Shaping a nanobody against ribosomal protein S17

A surface that mixes oily side chains with lysine, arginine and glutamate poses a chemical problem: a binder must cover the nonpolar parts without stranding the charges away from water or a partner. Here that surface belongs to 30S ribosomal protein S17 from Katanobacteria.

Target sequence: MEKKTIKGKVVSTKMKNTAVLEIAIERRHPVYGKRYTKYTRIKAENLIKAKLGDMVLAVETRPLSRSKRHLITKII

Starting nanobody: EVQLVESGGGLVQPGGSLRLSCAASGRSFDILVSGWYRQAPGKGRELVAGISYDGDNKGYADSVKGRFTISRDNAKNTLYLQMNSLRPEDTAVYYCAFGALVRGGSSWGFEKYWGQGTLVTVSS

Predicted complex (target, then binder):
């Protein structure tokens, strides 16, 4: 059974029990077809104490707080 | 559903040791990450230690590094916390938590599950 995971970079660990992850989303321009990368940030529960700069795997969960909907599962 | 049962808490003198256990049971789940939190009176719940499913990634709060060791037995779905050199400030209710994929029927999703808590008191 494949698990849905996302890959992100830890860009902040200042919040209690929480890391901010930067994730890359590949998009294709609807008219010209050129691929480009959009970066977005998410908050994730940092159970394993990943550090600033780490690349991590995370999974989407039911909301853990108003703005936290992901859980870090592994440091790459 | 996943059920978590903690054990191993109690009263211990400063400098003593305790080993906490948390057994997970239930139907059709995969554990992805797990850990221990604690809550002292009048304070919020703080992360103490966490471990990835494969055991390769472990993290500890600064206040417990070098004194506490997290481990797991995947065959028994059991999480452990070995607590050495205990101090009065370690007094708290300790909770285990699991991030798990639970499958059932026509839907499934990732959830974070909590135990009931086990009290650790470090006092003369």
């Amino acid at each position: 059974m494949e698990k849905k995971t996302i890959k992100g970079k830890v860009v902040s660990t200042k919040m209690k029990n929480t890391a901010v992850l930067e994730i890359a989303i590949e998009r294709r321009h609807p008219v010209y077809g050129k691929r480009y990368t959009k970066y977005t940030r998410i908050k994730a529960e940092n159970l394993i104490k990943a550090k600033l700069g780490d690349m991590v795997l995370a999974v989407e969960t039911r909301p853990l707080s108003r703005s936290k909907r992901h859980l870090i599962t592994k440091i790459i | 559903e996943v059920q978590l049962v903690e054990s191993g808490g109690g009263l211990v003198q400063p400098g003593g040791s305790l080993r906490l256990s948390c057994a997970a049971s239930g139907r059709s789940f995969d554990i992805l990450v797990s850990g221990w939190y604690r809550q002292a009176p009048g304070k919020g719940r703080e992360l103490v230690a966490g471990i990835s499913y494969d055991g390769d990634n472990k993290g500890y709060a600064d206040s417990v590094k070098g004194r506490f060791t997290i481990s797991r037995d995947n065959a028994k779905n059991t999480l452990y916390l070995q607590m050495n050199s205990l101090r009065p400030e370690d007094t708290a209710v300790y909770y285990c938590a699991f991030g798990a994929l639970v499958r059932g029927g026509s839907s499934w999703g990732f959830e974070k599950y909590w135990g009931q808590g086990t009290l650790v008191t470090v006092s003369s």

All structures and outcomes here are computed predictions, not measurements. Numbering is sequential along each chain, not by an antibody scheme, and residues are the binder's unless marked as the target's. Each trial modifies the running best, initially the starting nanobody, in its binding loops, CDR1 to CDR3.

Trial 1 changes G to L at position 35 in CDR1 and F to W at position 110 in CDR3. G35 grazes target L47, while F110 rests on target V59 and T61. The predicted binding outlook is strongly negative. No reliable pose emerges; either larger side chain could crowd the interface.

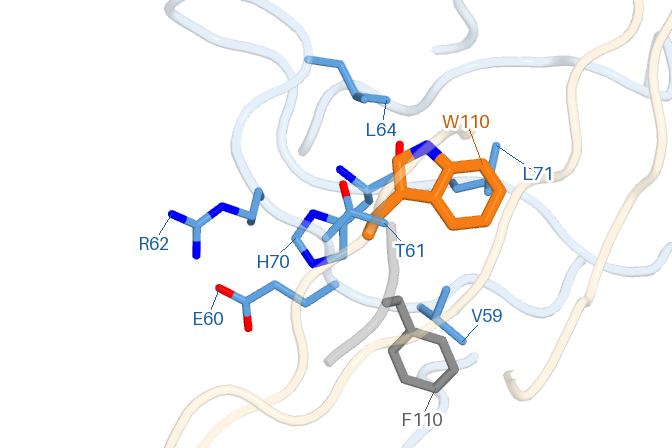
F to W at position 110, overlaid on the earlier pose near target V59 and T61, with the old side chain gray, the new orange and target residues blue. In every panel, a dashed line is a polar contact in that particular model; the discussion ignores those that don't recur across predictions.

Trial 2 changes only G to F at position 35, beside target L47. This sharply lowers predicted affinity. The binder cannot be placed with confidence, suggesting that the position lacks room for a ring.

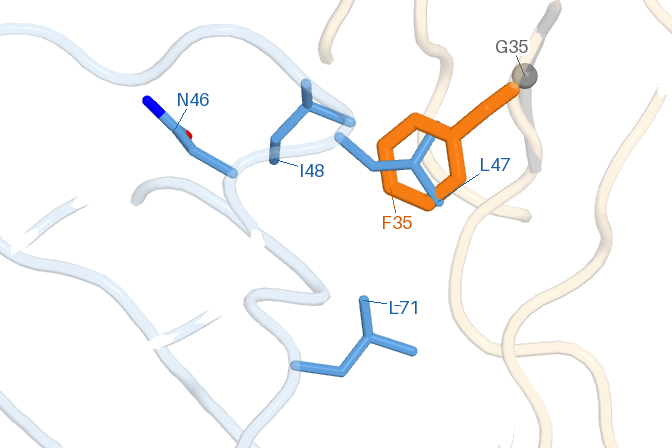
G to F at position 35, overlaid on the earlier pose near target L47 and L71.

Trial 3 changes G to W at position 50 and I to Y at position 51 in CDR2. Both original residues brush target I48, and G50 also brushes target L47. Our model suggests that the pair greatly hinders recognition. The pose is uncertain, perhaps because the added bulk does not fit.

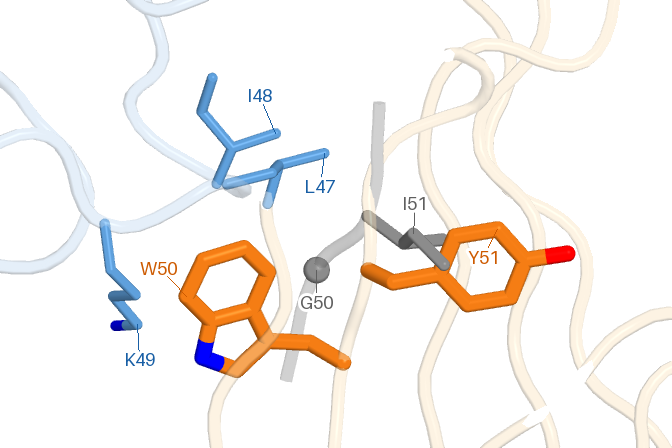
G to W at position 50 and I to Y at position 51, with target L47, I48 and K49.

Trial 4 changes S to I at position 34, a CDR1 residue in light contact with target L47. The computed outlook is much poorer. No dependable complex results; the branched side chain may disturb the loop.

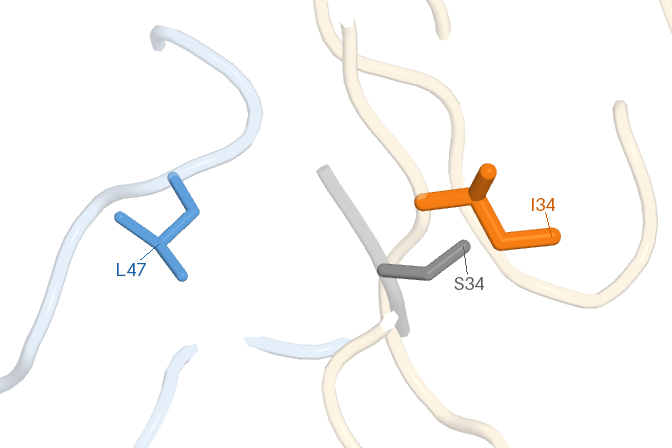
S to I at position 34, with target L47.

Trial 5 changes R to F at position 103 and W to V at position 108, CDR3 residues lacking lasting target contacts. Together they cut predicted affinity steeply. The pose is unresolved, and the earlier contacts do not explain why.

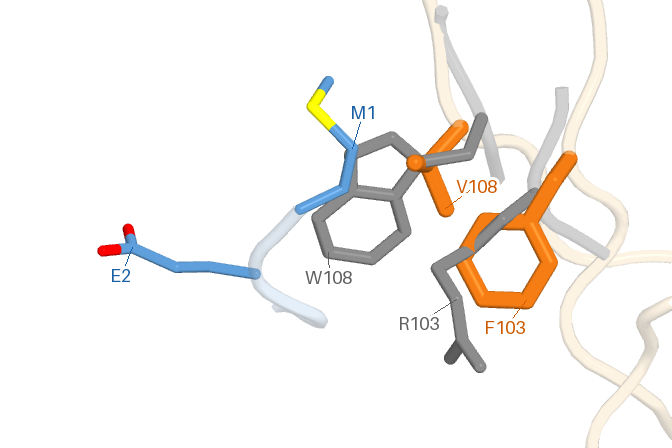
R to F at position 103 and W to V at position 108, with target M1 and E2.

Trial 6 changes E to L at position 111 in CDR3, where glutamate forms a salt bridge with target R62. The model suggests that recognition is essentially unaffected, and E111 stays. Leucine makes no persistent contact, so the bridge may contribute little net energy.

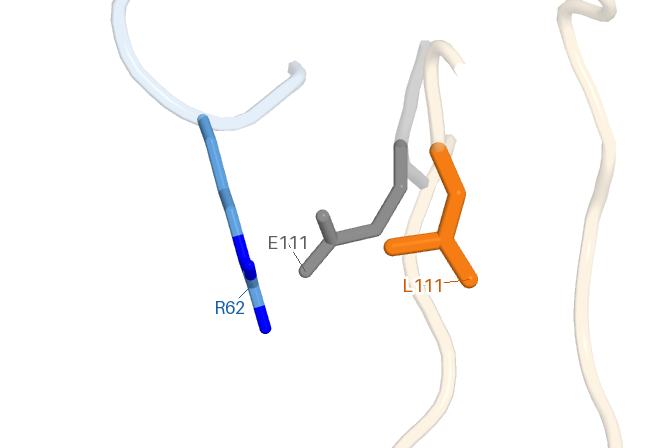
E to L at position 111, with target R62.

Trial 7 changes N to S at position 57, L to Y at position 101 and F to H at position 110. N57, in CDR2, hydrogen-bonds to the backbone of target I75; L101, in CDR3, grazes target K3; F110 covers target V59 and T61. The predicted outlook is far worse. Without a trustworthy pose, a lost hydrogen bond or poorer nonpolar packing remain only possibilities.

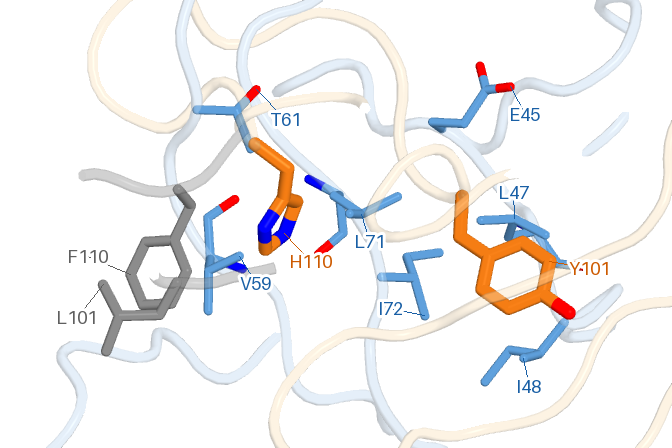
F to H at position 110 and L to Y at position 101, overlaid on the earlier pose near target V59, T61 and L71.

Trial 8 combines N to S at position 57 with two CDR3 mutations, G to A at position 99 and G to E at position 109. N57 holds target I75, G99 skims target L71, and G109 has no regular partner. The combination lowers predicted affinity. Its pose is uncertain, though serine may be too short to replace asparagine's hydrogen bond.

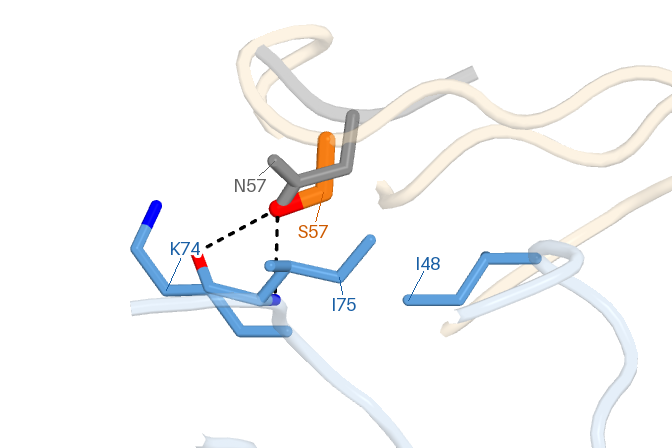
N to S at position 57, with target I48, K74 and I75.

Trial 9 changes F to V at position 110, over target V59 and T61. Our model suggests that this enhances recognition, and it becomes the running best. Valine keeps that packing and adds a backbone-to-backbone hydrogen bond with target R62, while the backbone of framework R45 gains one to target N17. A compact nonpolar side chain probably lets the chains approach more closely.

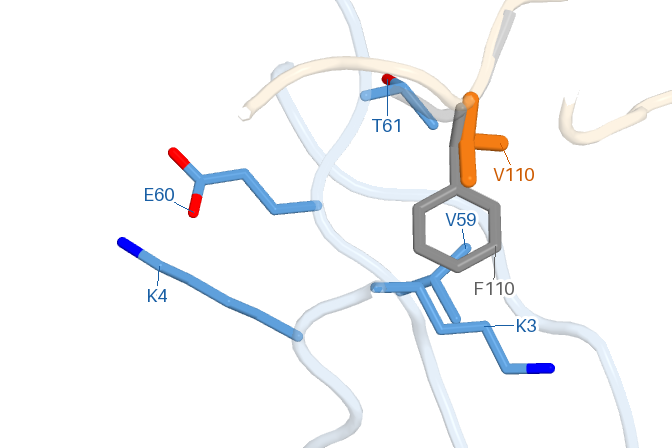
F to V at position 110, with target K3, V59 and T61.

Trial 10 changes K to T at position 58, G to A at position 99 and G to R at position 104. K58, in CDR2, brushes target I48; G99 brushes target L71; G104, in CDR3, has no settled contact. The predicted outlook is neutral, so none is kept. A99 now sits against target L71, but R104 approaches the like charge of target R62, and V110 trades its backbone bond to that residue for one to target T61. Gains and losses may cancel.

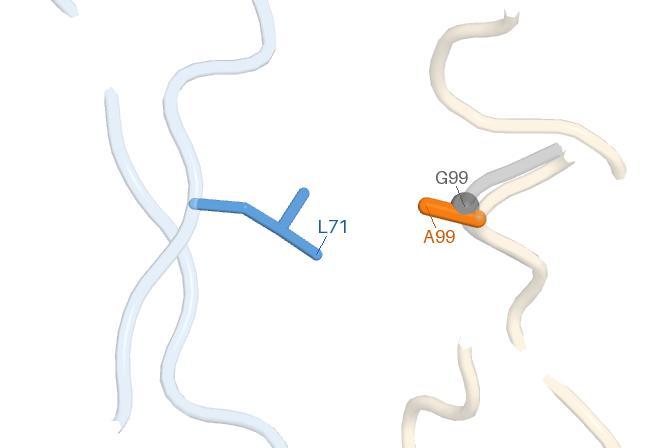
G to A at position 99, with target L71.

Trial 11 changes D to R at position 30 in CDR1 and G to E at position 109; neither original residue consistently touches the target. The pair raises predicted affinity, and both join the running best. E109 forms a salt bridge with target K3, R30 finds no stable partner, and G50 loses a backbone bond to target L47. The new charge pair is a plausible cause, though it is not tested alone.

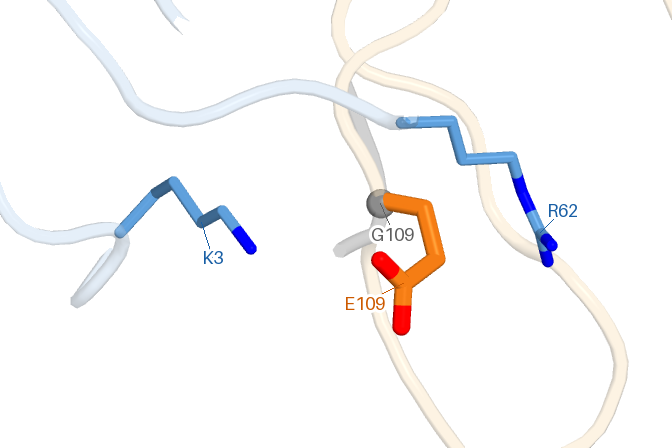
G to E at position 109, with target K3 and R62.

Trial 12 changes L to F at position 32 in CDR1 and S to Q at position 52 in CDR2. L32 leans on target T73, and S52 grazes target I48 and T73. Modelled recognition suffers badly. F32 keeps its contact and Q52 reaches the backbone of target I75, but D54 and D56 lose their salt bridges to target K74. Glutamine, now against that lysine, may displace it.

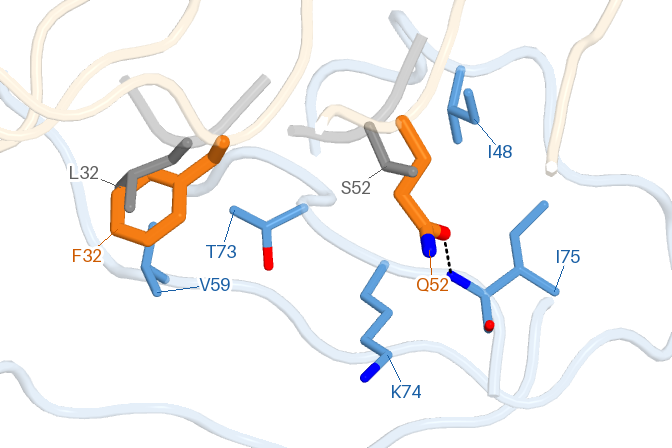
S to Q at position 52 and L to F at position 32, with target T73, K74 and I75.

Trial 13 isolates K to T at position 58, at the fringe of target I48. The expected binding outlook is unchanged, and K58 stays. Threonine's contact is equally marginal, which probably explains the indifference.

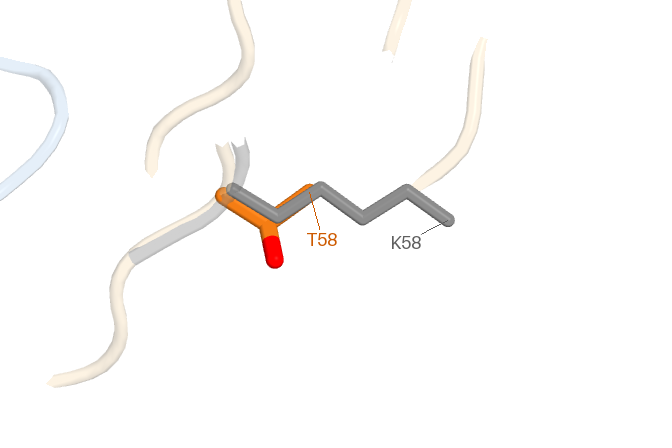
K to T at position 58, with no target residue close enough to draw.

Trial 14 changes N to D at position 57, L to K at position 101 and V to G at position 110. N57 bonds to target I75, L101 now meets target M1, and V110 nestles among target K3, V59 and T61. These mutations greatly reduce predicted affinity. No pose is convincing. Aspartate's side chain cannot donate asparagine's hydrogen bond and glycine removes valine's packing, so several causes are plausible.

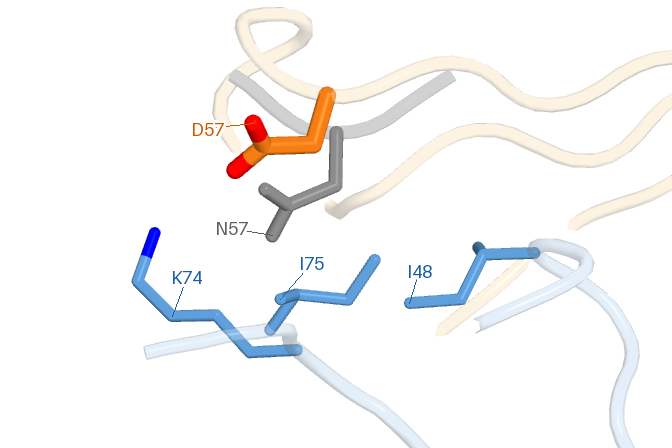
N to D at position 57, overlaid on the earlier pose near target I48, K74 and I75.

Trial 15 changes S to N at position 52, G to A at position 99 and G to R at position 104. S52 skims target I48 and T73, G99 skims target L71, and G104 lacks a partner. The model suggests enhanced recognition, and all three are carried forward. N52 hydrogen-bonds to the backbone of target T73 and A99 meets target L71, while R104 has no lasting contact and binder R45 and L47 lose backbone bonds to target N17. Since A99 and R104 also appear in neutral trial 10, N52 may make the difference, although the backgrounds differ.

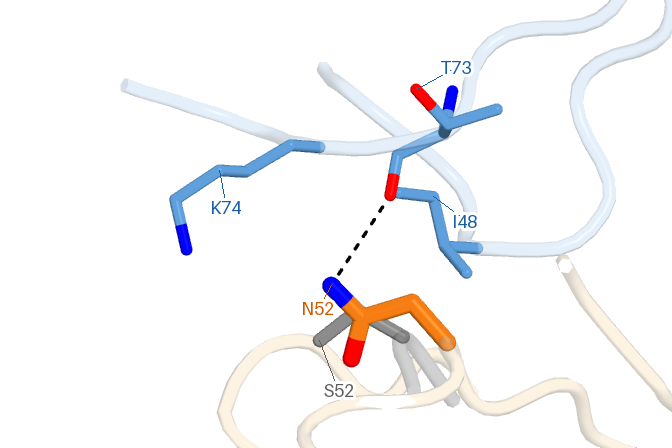
S to N at position 52, with target I48, T73 and K74.

Trial 16 changes R to I at position 30 and V to Y at position 110. R30 now grazes target M1, and V110 lies against target K3, V59 and T61. The predicted outlook is strongly negative. I30 makes no regular contact, and Y110 rests on target T61 and L64. W108 loses its contact with target M1, and E109 its bridge to target K3, suggesting that the ring shifts CDR3.

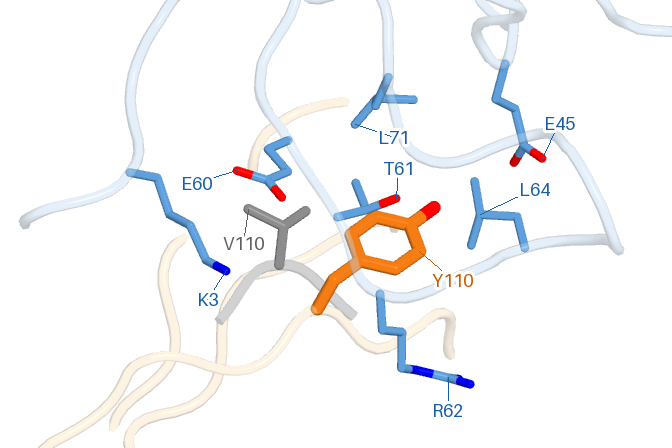
V to Y at position 110, with target K3, T61, R62 and L64.

The overall best comes from trial 15. It carries R30, N52, A99, R104, E109 and V110, and is predicted to bind far better than the start.

Final sequence: EVQLVESGGGLVQPGGSLRLSCAASGRSFRILVSGWYRQAPGKGRELVAGINYDGDNKGYADSVKGRFTISRDNAKNTLYLQMNSLRPEDTAVYYCAFAALVRRGSSWEVEKYWGQGTLVTVSS

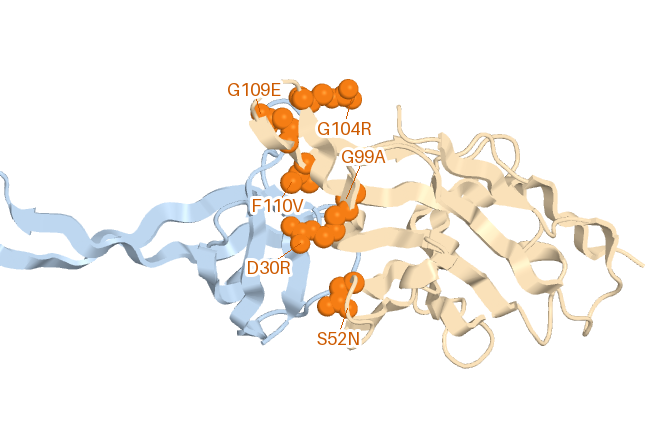
The final complex, with the target pale blue, the binder pale orange and side chains that differ from the start as orange spheres.

The predictions favor compact nonpolar packing surrounded by polar partners. V33 covers target L47, L71 and T73, A99 adds to the cover of target L71, and framework L47 meets target L47 and K49. Valine at position 110, against target V59 and T61, is the only gain isolated by a single mutation. Asparagines at positions 52 and 57 reach the target's backbone, and framework Y37 hydrogen-bonds to target E45.

Around this core, the favored design matches charges: D54 and D56 with target K74, E109 with target K3, and K112 with target E45. E111 pairs with target R62 but appears replaceable. The predictions argue against isoleucine at position 34 and phenylalanine at position 35 and, less certainly because other mutations accompany them, against bulk at positions 50 and 51, glutamine at 52, replacing N57, and swapping V110 for glycine or tyrosine.